Side-chain swaps in a minibinder against a halobacterial OB-fold protein

The target is an OB-fold domain-containing protein from Halobacteria. Its site is a surface of beta strands, mixing nonpolar side chains with threonines and arginines, bordered by loops.

Target sequence: MSRFPATRCANCGTVYGHRVSVCRECHADEMESHPISGRGTVYATTTIRVPSAKFEGDAPYEVCIVDVGTDEPVRVTARLTDREDPEPGDEVRFVERQNGTIYFEIHG

Starting minibinder, 78 residues: SSRSRAVQELAQALVQMAELIDEAQTEENPEELKSELEELEQIYQELERQGDPSTESLKEVFEDQYQELRQLIKRMRG

A model of the two together, with the target as the first chain:
């Protein structure tokens, strides 16, 4: 089971899903590893048909906004490893982070 | 597509942003990153002008990532 590698501000406790170096709330630069549950829920979906140069061979592909975690979820942009038609409310689980991109798969 | 064009454009920008942030971890030359960040900001500002409510939750993610990339680029210069 893969935990999602969130980041937490050591000064104020704000949790971020994407990598941040400086806390947006308190402006401290003391960020620490904060693994959380890799379970998430799809908040929104879209299909990328005209990708950026680095993803030219992948189109079309699905992009999701995922709320990750069970208690205080963090919102991230992610791709799906499976090509099913995701809908808001679908349950997903974290797979990996590769080349800056966060990957989930549909659970169920 | 089952999503508005504004959501598609912002999601594309977010995917590109995530990749740029990853590149910024190992890149020592900020000029290309700065140029790409300026392009992403222009896309975001146009989406703000359009005011499509379907993009609101994505805007928070964009703002977080925009500030992170900006900070990383500033660190490269100093």
């Amino acid at each position: 089971m893969s935990r999602f590698p969130a980041t937490r501000c050591a000064n104020c406790g704000t949790v971020y899903g994407h990598r941040v170096s400086v806390c947006r709330e308190c402006h401290a630069d003391e960020m620490e590893s904060h693994p959380i549950s890799g379970r998430g829920t799809v908040y929104a979906t879209t299909t990328i048909r005209v990708p950026s140069a680095k993803f030219e061979g992948d189109a079309p592909y699905e992009v999701c906004i995922v709320d990750v975690g069970t208690d205080e979820p963090v919102r991230v942009t992610a791709r799906l490893t499976d090509r099913e038609d995701p809908e808001p409310g679908d349950e997903v689980r974290f797979v990996e982070r590769q080349n800056g991109t966060i990957y989930f798969e549909i659970h169920g | 597509s089952s999503r508005s064009r504004a959501v598609q454009e912002l999601a594309q920008a977010l995917v590109q942003m995530a990749e740029l942030i990853d590149e910024a971890q190992t890149e020592e030359n900020p000029e290309e990153l700065k140029s790409e960040l300026e392009e992403l900001e222009q896309i975001y500002q146009e989406l703000e002008r359009q005011g499509d409510p379907s993009t609101e939750s994505l805007k928070e993610v964009f703002e977080d990532q925009y500030q992170e990339l900006r900070q990383l680029i500033k660190r490269m210069r100093g």

The binder meets this site with helices 1 and 3. All structures and outcomes here come from computation rather than measurement. Each design is compared with the parent sequence, the best so far, and its swaps carry forward only if it improves on that parent.

Design 1. When D22E goes into the binder, predicted affinity holds. Like the aspartate, this helix 1 glutamate rests against target Asn99 and Gly100. It also forms a salt bridge with target Arg19, but binder Gln25 loses that arginine, so the changes may cancel.

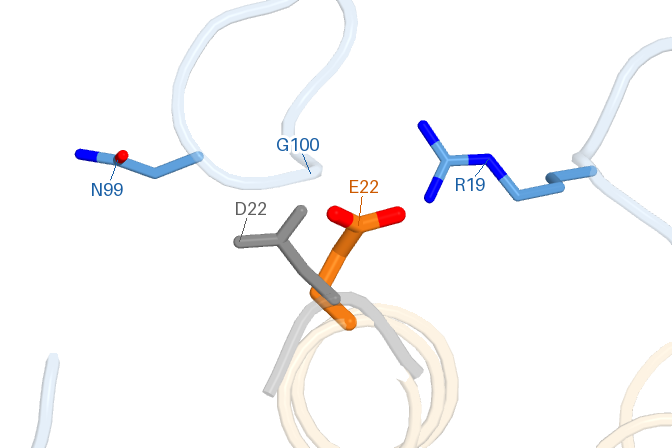
D22E beside target Arg19, Asn99 and Gly100, with the old side chain gray, the new one orange and target residues blue. Throughout, dashed lines are the polar contacts of just the one model drawn; the text follows the consensus of the predictions, so the two can differ.

Design 2. What R3P produces is essentially unaltered predicted binding. In the binder's N-terminal loop, Arg3 only grazes the target. Proline settles against target Thr46, while binder Gln25 again leaves target Arg19.

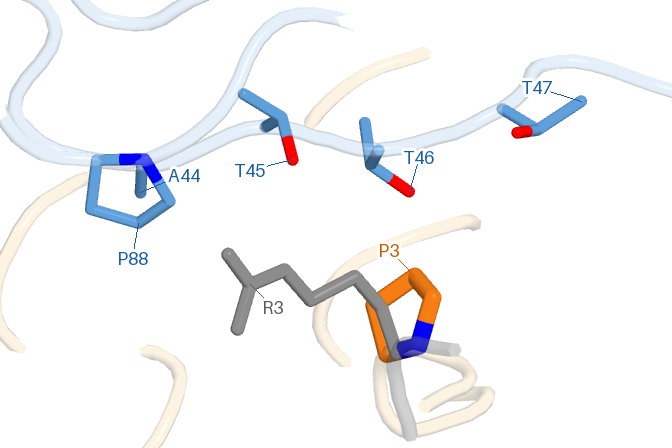
R3P near target Ala44, Thr45, Thr46 and Pro88.

Design 3. Modelled Q12M. Verdict: neutral. Methionine keeps helix 1 against target Ile48 but lacks glutamine's hydrogen bond to the target Val50 backbone. A new salt bridge from binder Glu63 to target Arg24 may help compensate.

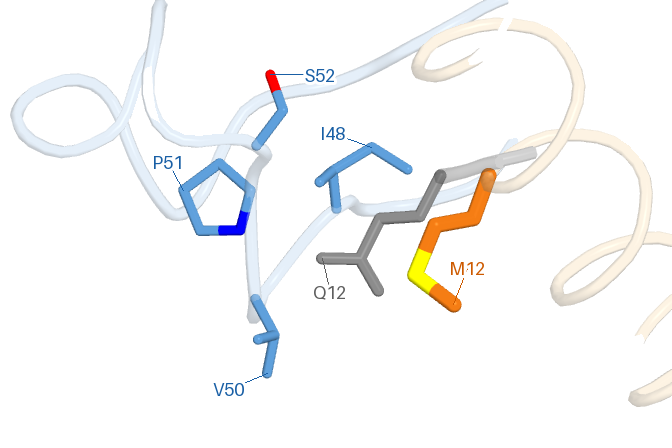
Q12M near target Ile48 and Val50.

Design 4. With D22E/E63N/D64E/E68F, the binder is predicted to bind less avidly. In the parent's helix 3, Asp64 pairs with target Arg24 and Glu68 hydrogen-bonds to target Ser21. A phenyl ring cannot make those hydrogen bonds, but the variant has no reliable placement, so the cause stays open.

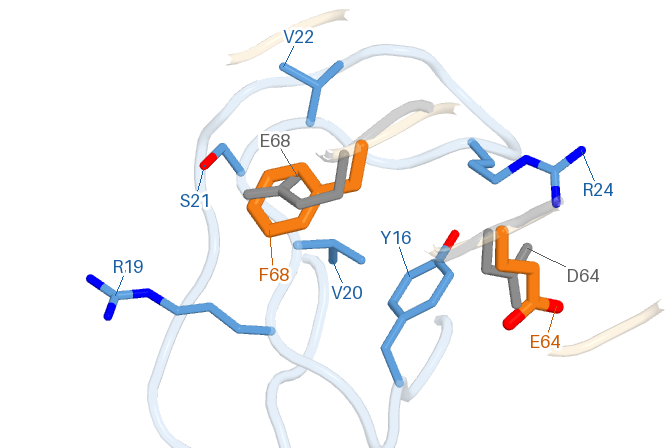
E68F and D64E, laid onto the parent's pose, near target Val20, Ser21 and Arg24.

Design 5. Once S57P is made, binding is expected to increase over the parent. On helix 3, Ser57 only brushes target Tyr43 and Arg75, whereas proline sits against Tyr43. Its nonpolar ring suits an aromatic neighbour, and its rigidity may also steady the backbone. S57P carries forward.

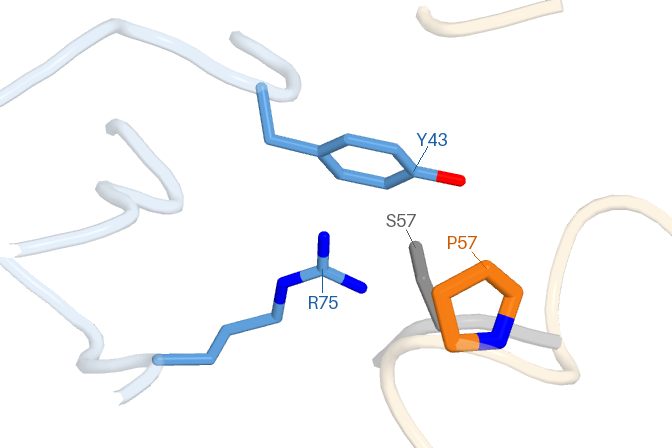
S57P beside target Tyr43 and Arg75.

Design 6. Predicted affinity following L58F turns out much higher. Binder Leu58 touches target Ile65, while phenylalanine also spans target Ala44, Thr45 and Thr46. The broad ring probably covers strand surface that leucine leaves open. Nearby, the backbone of binder Ser2 gains hydrogen bonds to target Thr45 and Thr46. L58F joins the parent sequence.

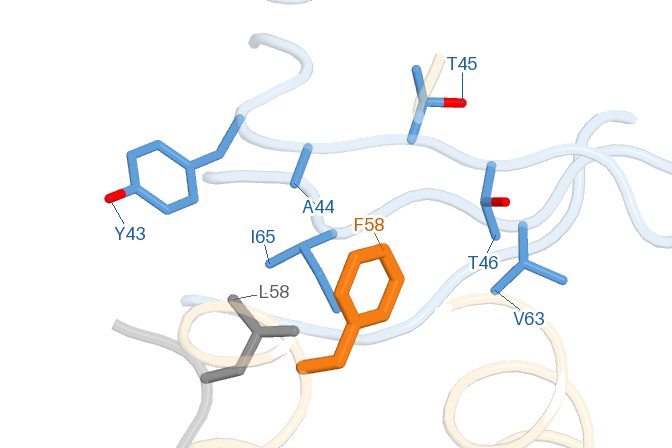
L58F with target Ala44, Thr45, Thr46 and Ile65.

Design 7. Put R75K into the binder and computed affinity stays level. Arginine and lysine both merely skim the target's Ser21 loop from helix 3, so little seems to be at stake.

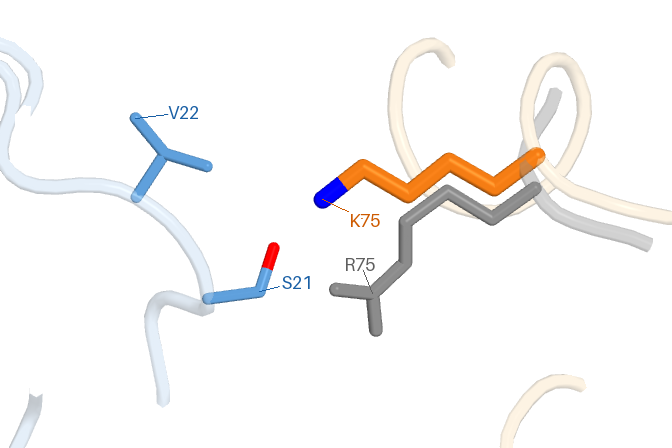
Binder swap R75K near target Ser21 and Val22.

Design 8. A11E/Q25H/F58W/E68F produces far weaker predicted binding. In the parent, Ala11 lies against target Val63, an unpromising spot for a larger, charged residue, and Glu68 hydrogen-bonds to target Ser21. Both swaps are suspects, but without a dependable model of the complex none of the four can be singled out.

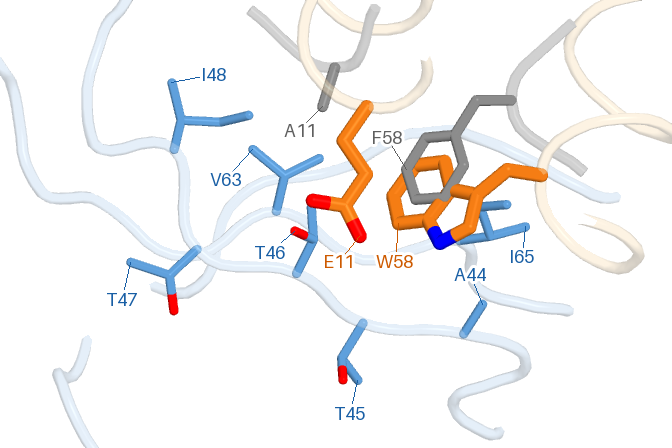
F58W and A11E with target Thr45, Thr46, Val63 and Ile65.

Design 9. Modelled Q8V/Q12N/D22Q/Q25K. Verdict: a large loss. Along helix 1, Val8 hardly reaches target Thr47, and Asn12 gives up glutamine's contacts with target Pro51, Ser52 and Tyr61. Binder Lys25 puts a positive charge beside target Arg19, where glutamine makes a hydrogen bond. Shorter reach and repulsion may both contribute.

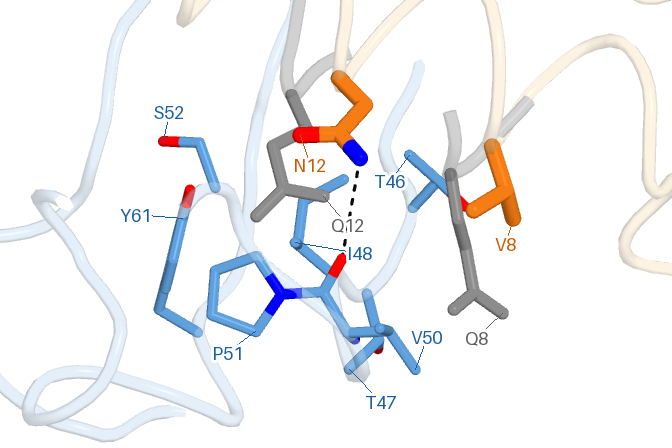
Q12N and Q8V with target Thr47, Ile48, Ser52 and Tyr61.

Design 10. With A18N/D64R/Q71L/L72M, the prediction is that the binder may well bind more avidly. Binder Ala18 is scarcely in contact, but asparagine meets target His18 and hydrogen-bonds to the target Thr77 backbone. On helix 3, Leu71 keeps target Val22 and adds His27, while Met72 reaches target Val20. These gains may outweigh placing binder Arg64 beside the like charge of target Arg24. All four swaps carry forward, with no credit assignable to any one.

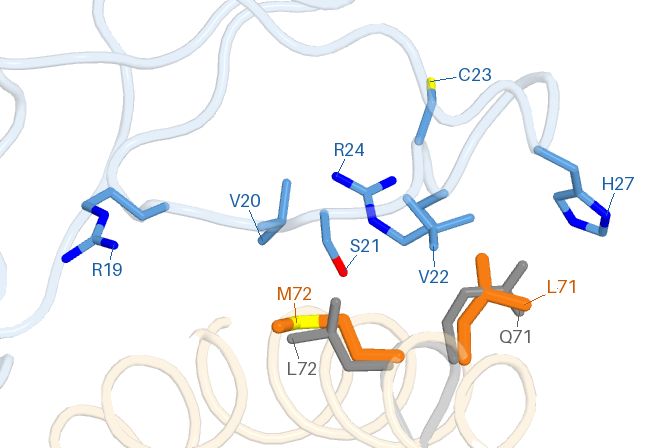
Q71L and L72M near target Val20, Val22 and His27, with the old binder laid onto the new pose.

Design 11. Once Q12M/L14F/Q65D/L71Y is introduced, binding is expected to fall sharply. Binder Met12 loses the hydrogen bonds to target Ser52. Binder Asp65 still hydrogen-bonds to target His18 but no longer lies snugly against it, and binder Tyr71 leaves target Val22. Binder Phe14 stays on target Thr77, yet neighbouring Val15 comes off target Val63, suggesting a poorer overall fit.

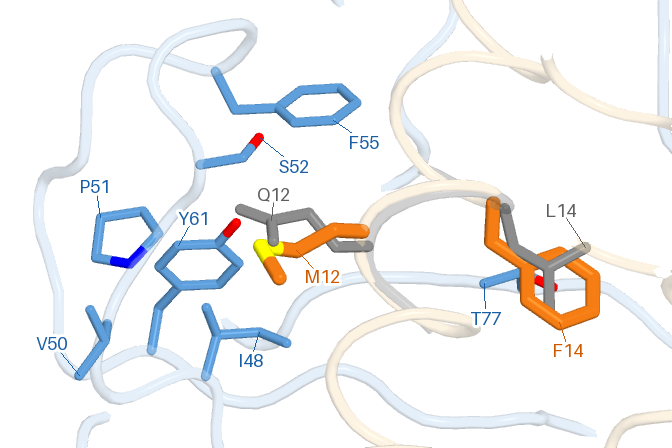
Q12M and L14F with target Ile48, Pro51, Ser52 and Thr77.

Design 12. Computed affinity after Q12E/V15E/R64D/M72A comes out about unchanged. Binder Glu12 stays on the target's Ser52 loop, and binder Glu15 and Asp64 form salt bridges with target Arg79 and Arg24, respectively. Binder Ala72 no longer reaches target Val20. That loss, and the cost of stripping water from charged groups, may offset the pairings.

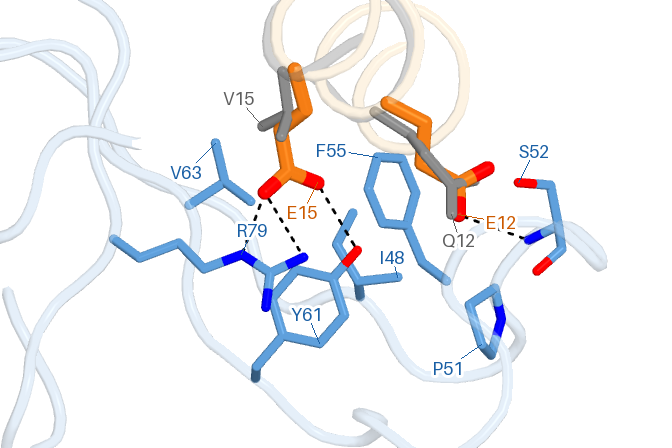
Q12E and V15E with target Ser52, Phe55, Tyr61 and Arg79.

Design 13. When Q12E goes in alone, predicted affinity holds. Glutamate matches glutamine's length and keeps its hydrogen bonds to target Ser52. Added contacts with target Phe55 and Tyr61 bring no evident benefit.

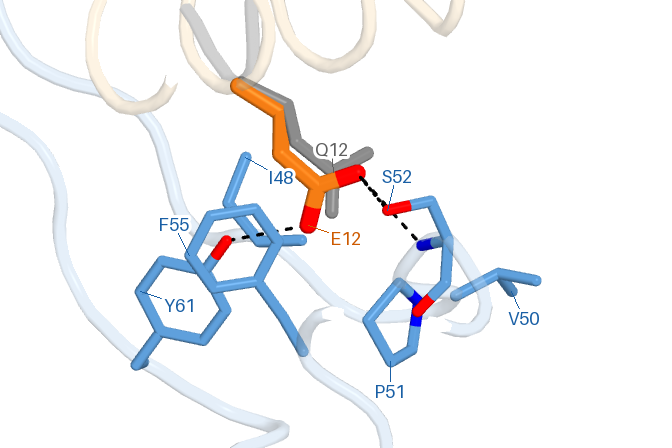
Q12E with target Ser52, Phe55 and Tyr61.

Design 14. What S1W/Q12R/E68K/L71I produces is much weaker modelled binding. Binder Trp1 loses serine's contact with target Thr45, and binder Arg12 keeps only target Pro51. Reversing the charge of binder Glu68 removes its salt bridge to target Arg24, while binder Ile71 stays on target Val22. The damage may be spread over several positions.

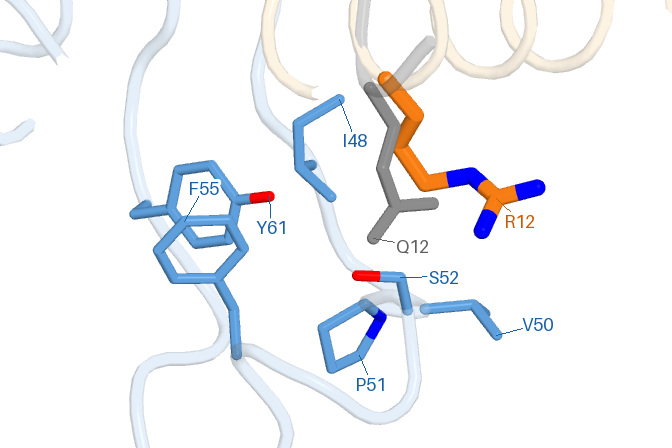
Q12R near target Ile48, Pro51 and Ser52.

Design 15. Modelled Q8K/L14E/F58W/E68L. Verdict: neutral. Binder Trp58 keeps the phenylalanine's contacts and extends to target Val63 and Cys64. Binder Lys8 and Glu14 hydrogen-bond to target Thr46 and Thr77, respectively. Possibly balancing this, binder Leu68 cannot pair with target Arg24, and binder Asn18 loses its hydrogen bond. Tryptophan appears to fit here, making it a less likely culprit in design 8.

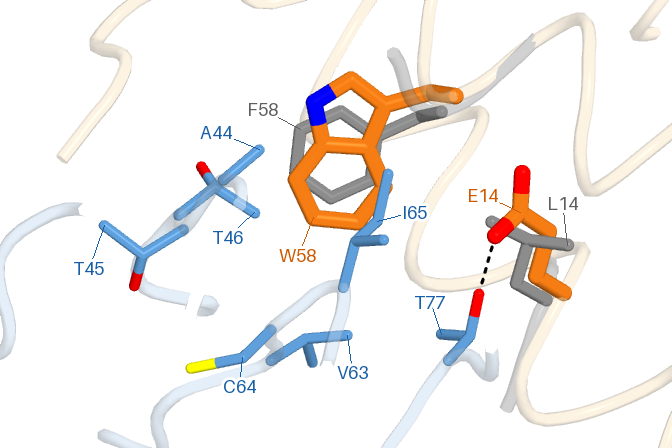
F58W and L14E with target Val63, Cys64, Ile65 and Thr77.

Design 16. With R75K on this parent, the binder is expected to bind much as before. Lysine keeps the contact with target Val22 but drops arginine's hydrogen bond to the target His27 backbone, which therefore seems dispensable.

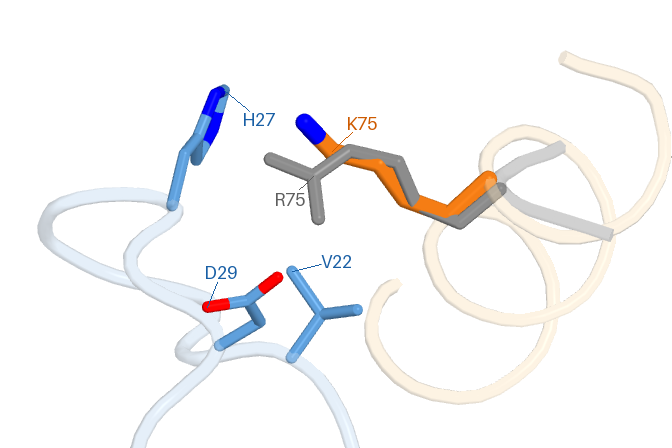
Binder swap R75K near target Val22, His27 and Asp29.

Design 17. Once Q25N is made, binding is expected to stay level with the parent. The shorter amide still rests on target Arg19 and hydrogen-bonds to its backbone, apparently doing the same job.

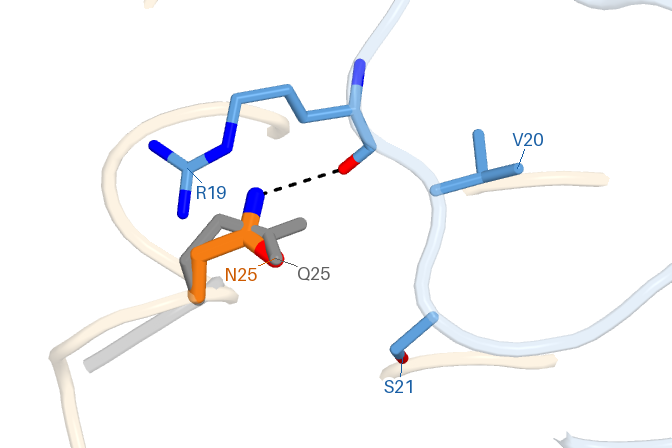
Q25N beside target Arg19, Val20 and Ser21.

The best overall is design 10, which carries A18N/S57P/L58F/D64R/Q71L/L72M. It is predicted to bind far better than the start, with a confidently modelled interface.

Final sequence: SSRSRAVQELAQALVQMNELIDEAQTEENPEELKSELEELEQIYQELERQGDPSTEPFKEVFERQYQELRLMIKRMRG

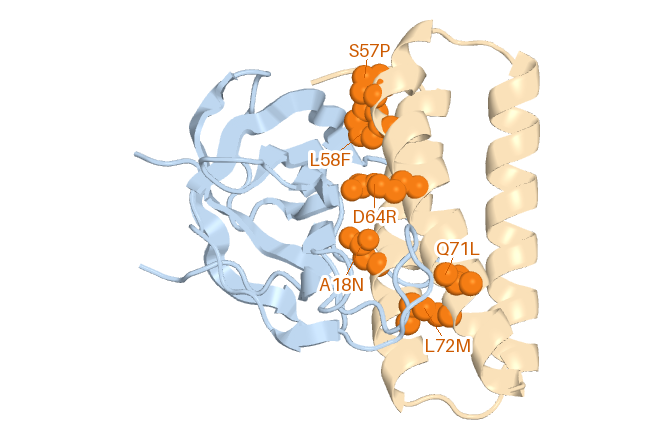
The final complex, with the target pale blue, the binder pale orange and side chains changed from the start as orange spheres.

The predictions favor, most clearly, an aromatic ring at binder position 58, over target Ala44 to Thr46 and Ile65, and proline at binder position 57 against target Tyr43. As a group, they favor binder Asn18 reaching the target Thr77 backbone and nonpolar binder Leu71 and Met72 against target Val22 and Val20. Binder position 12 suits glutamine or glutamate, both long enough to hydrogen-bond to target Ser52. Binder position 25 accepts either amide, and position 75 either arginine or lysine. Binder Arg64 is never shown to help by itself.

The swaps to avoid are less certain, because every loss comes from a combination. On the binder, the predictions caution against a charge at 11, asparagine or arginine at 12, phenylalanine at 68, and lysine at 25 or 68, facing target Arg19 and Arg24. They also disfavor the combination of larger rings at 14 and 71 with methionine at 12 and aspartate at 65. Extra salt bridges are no guarantee of progress: the clearest predicted gains come from packing more fully against the target's strands.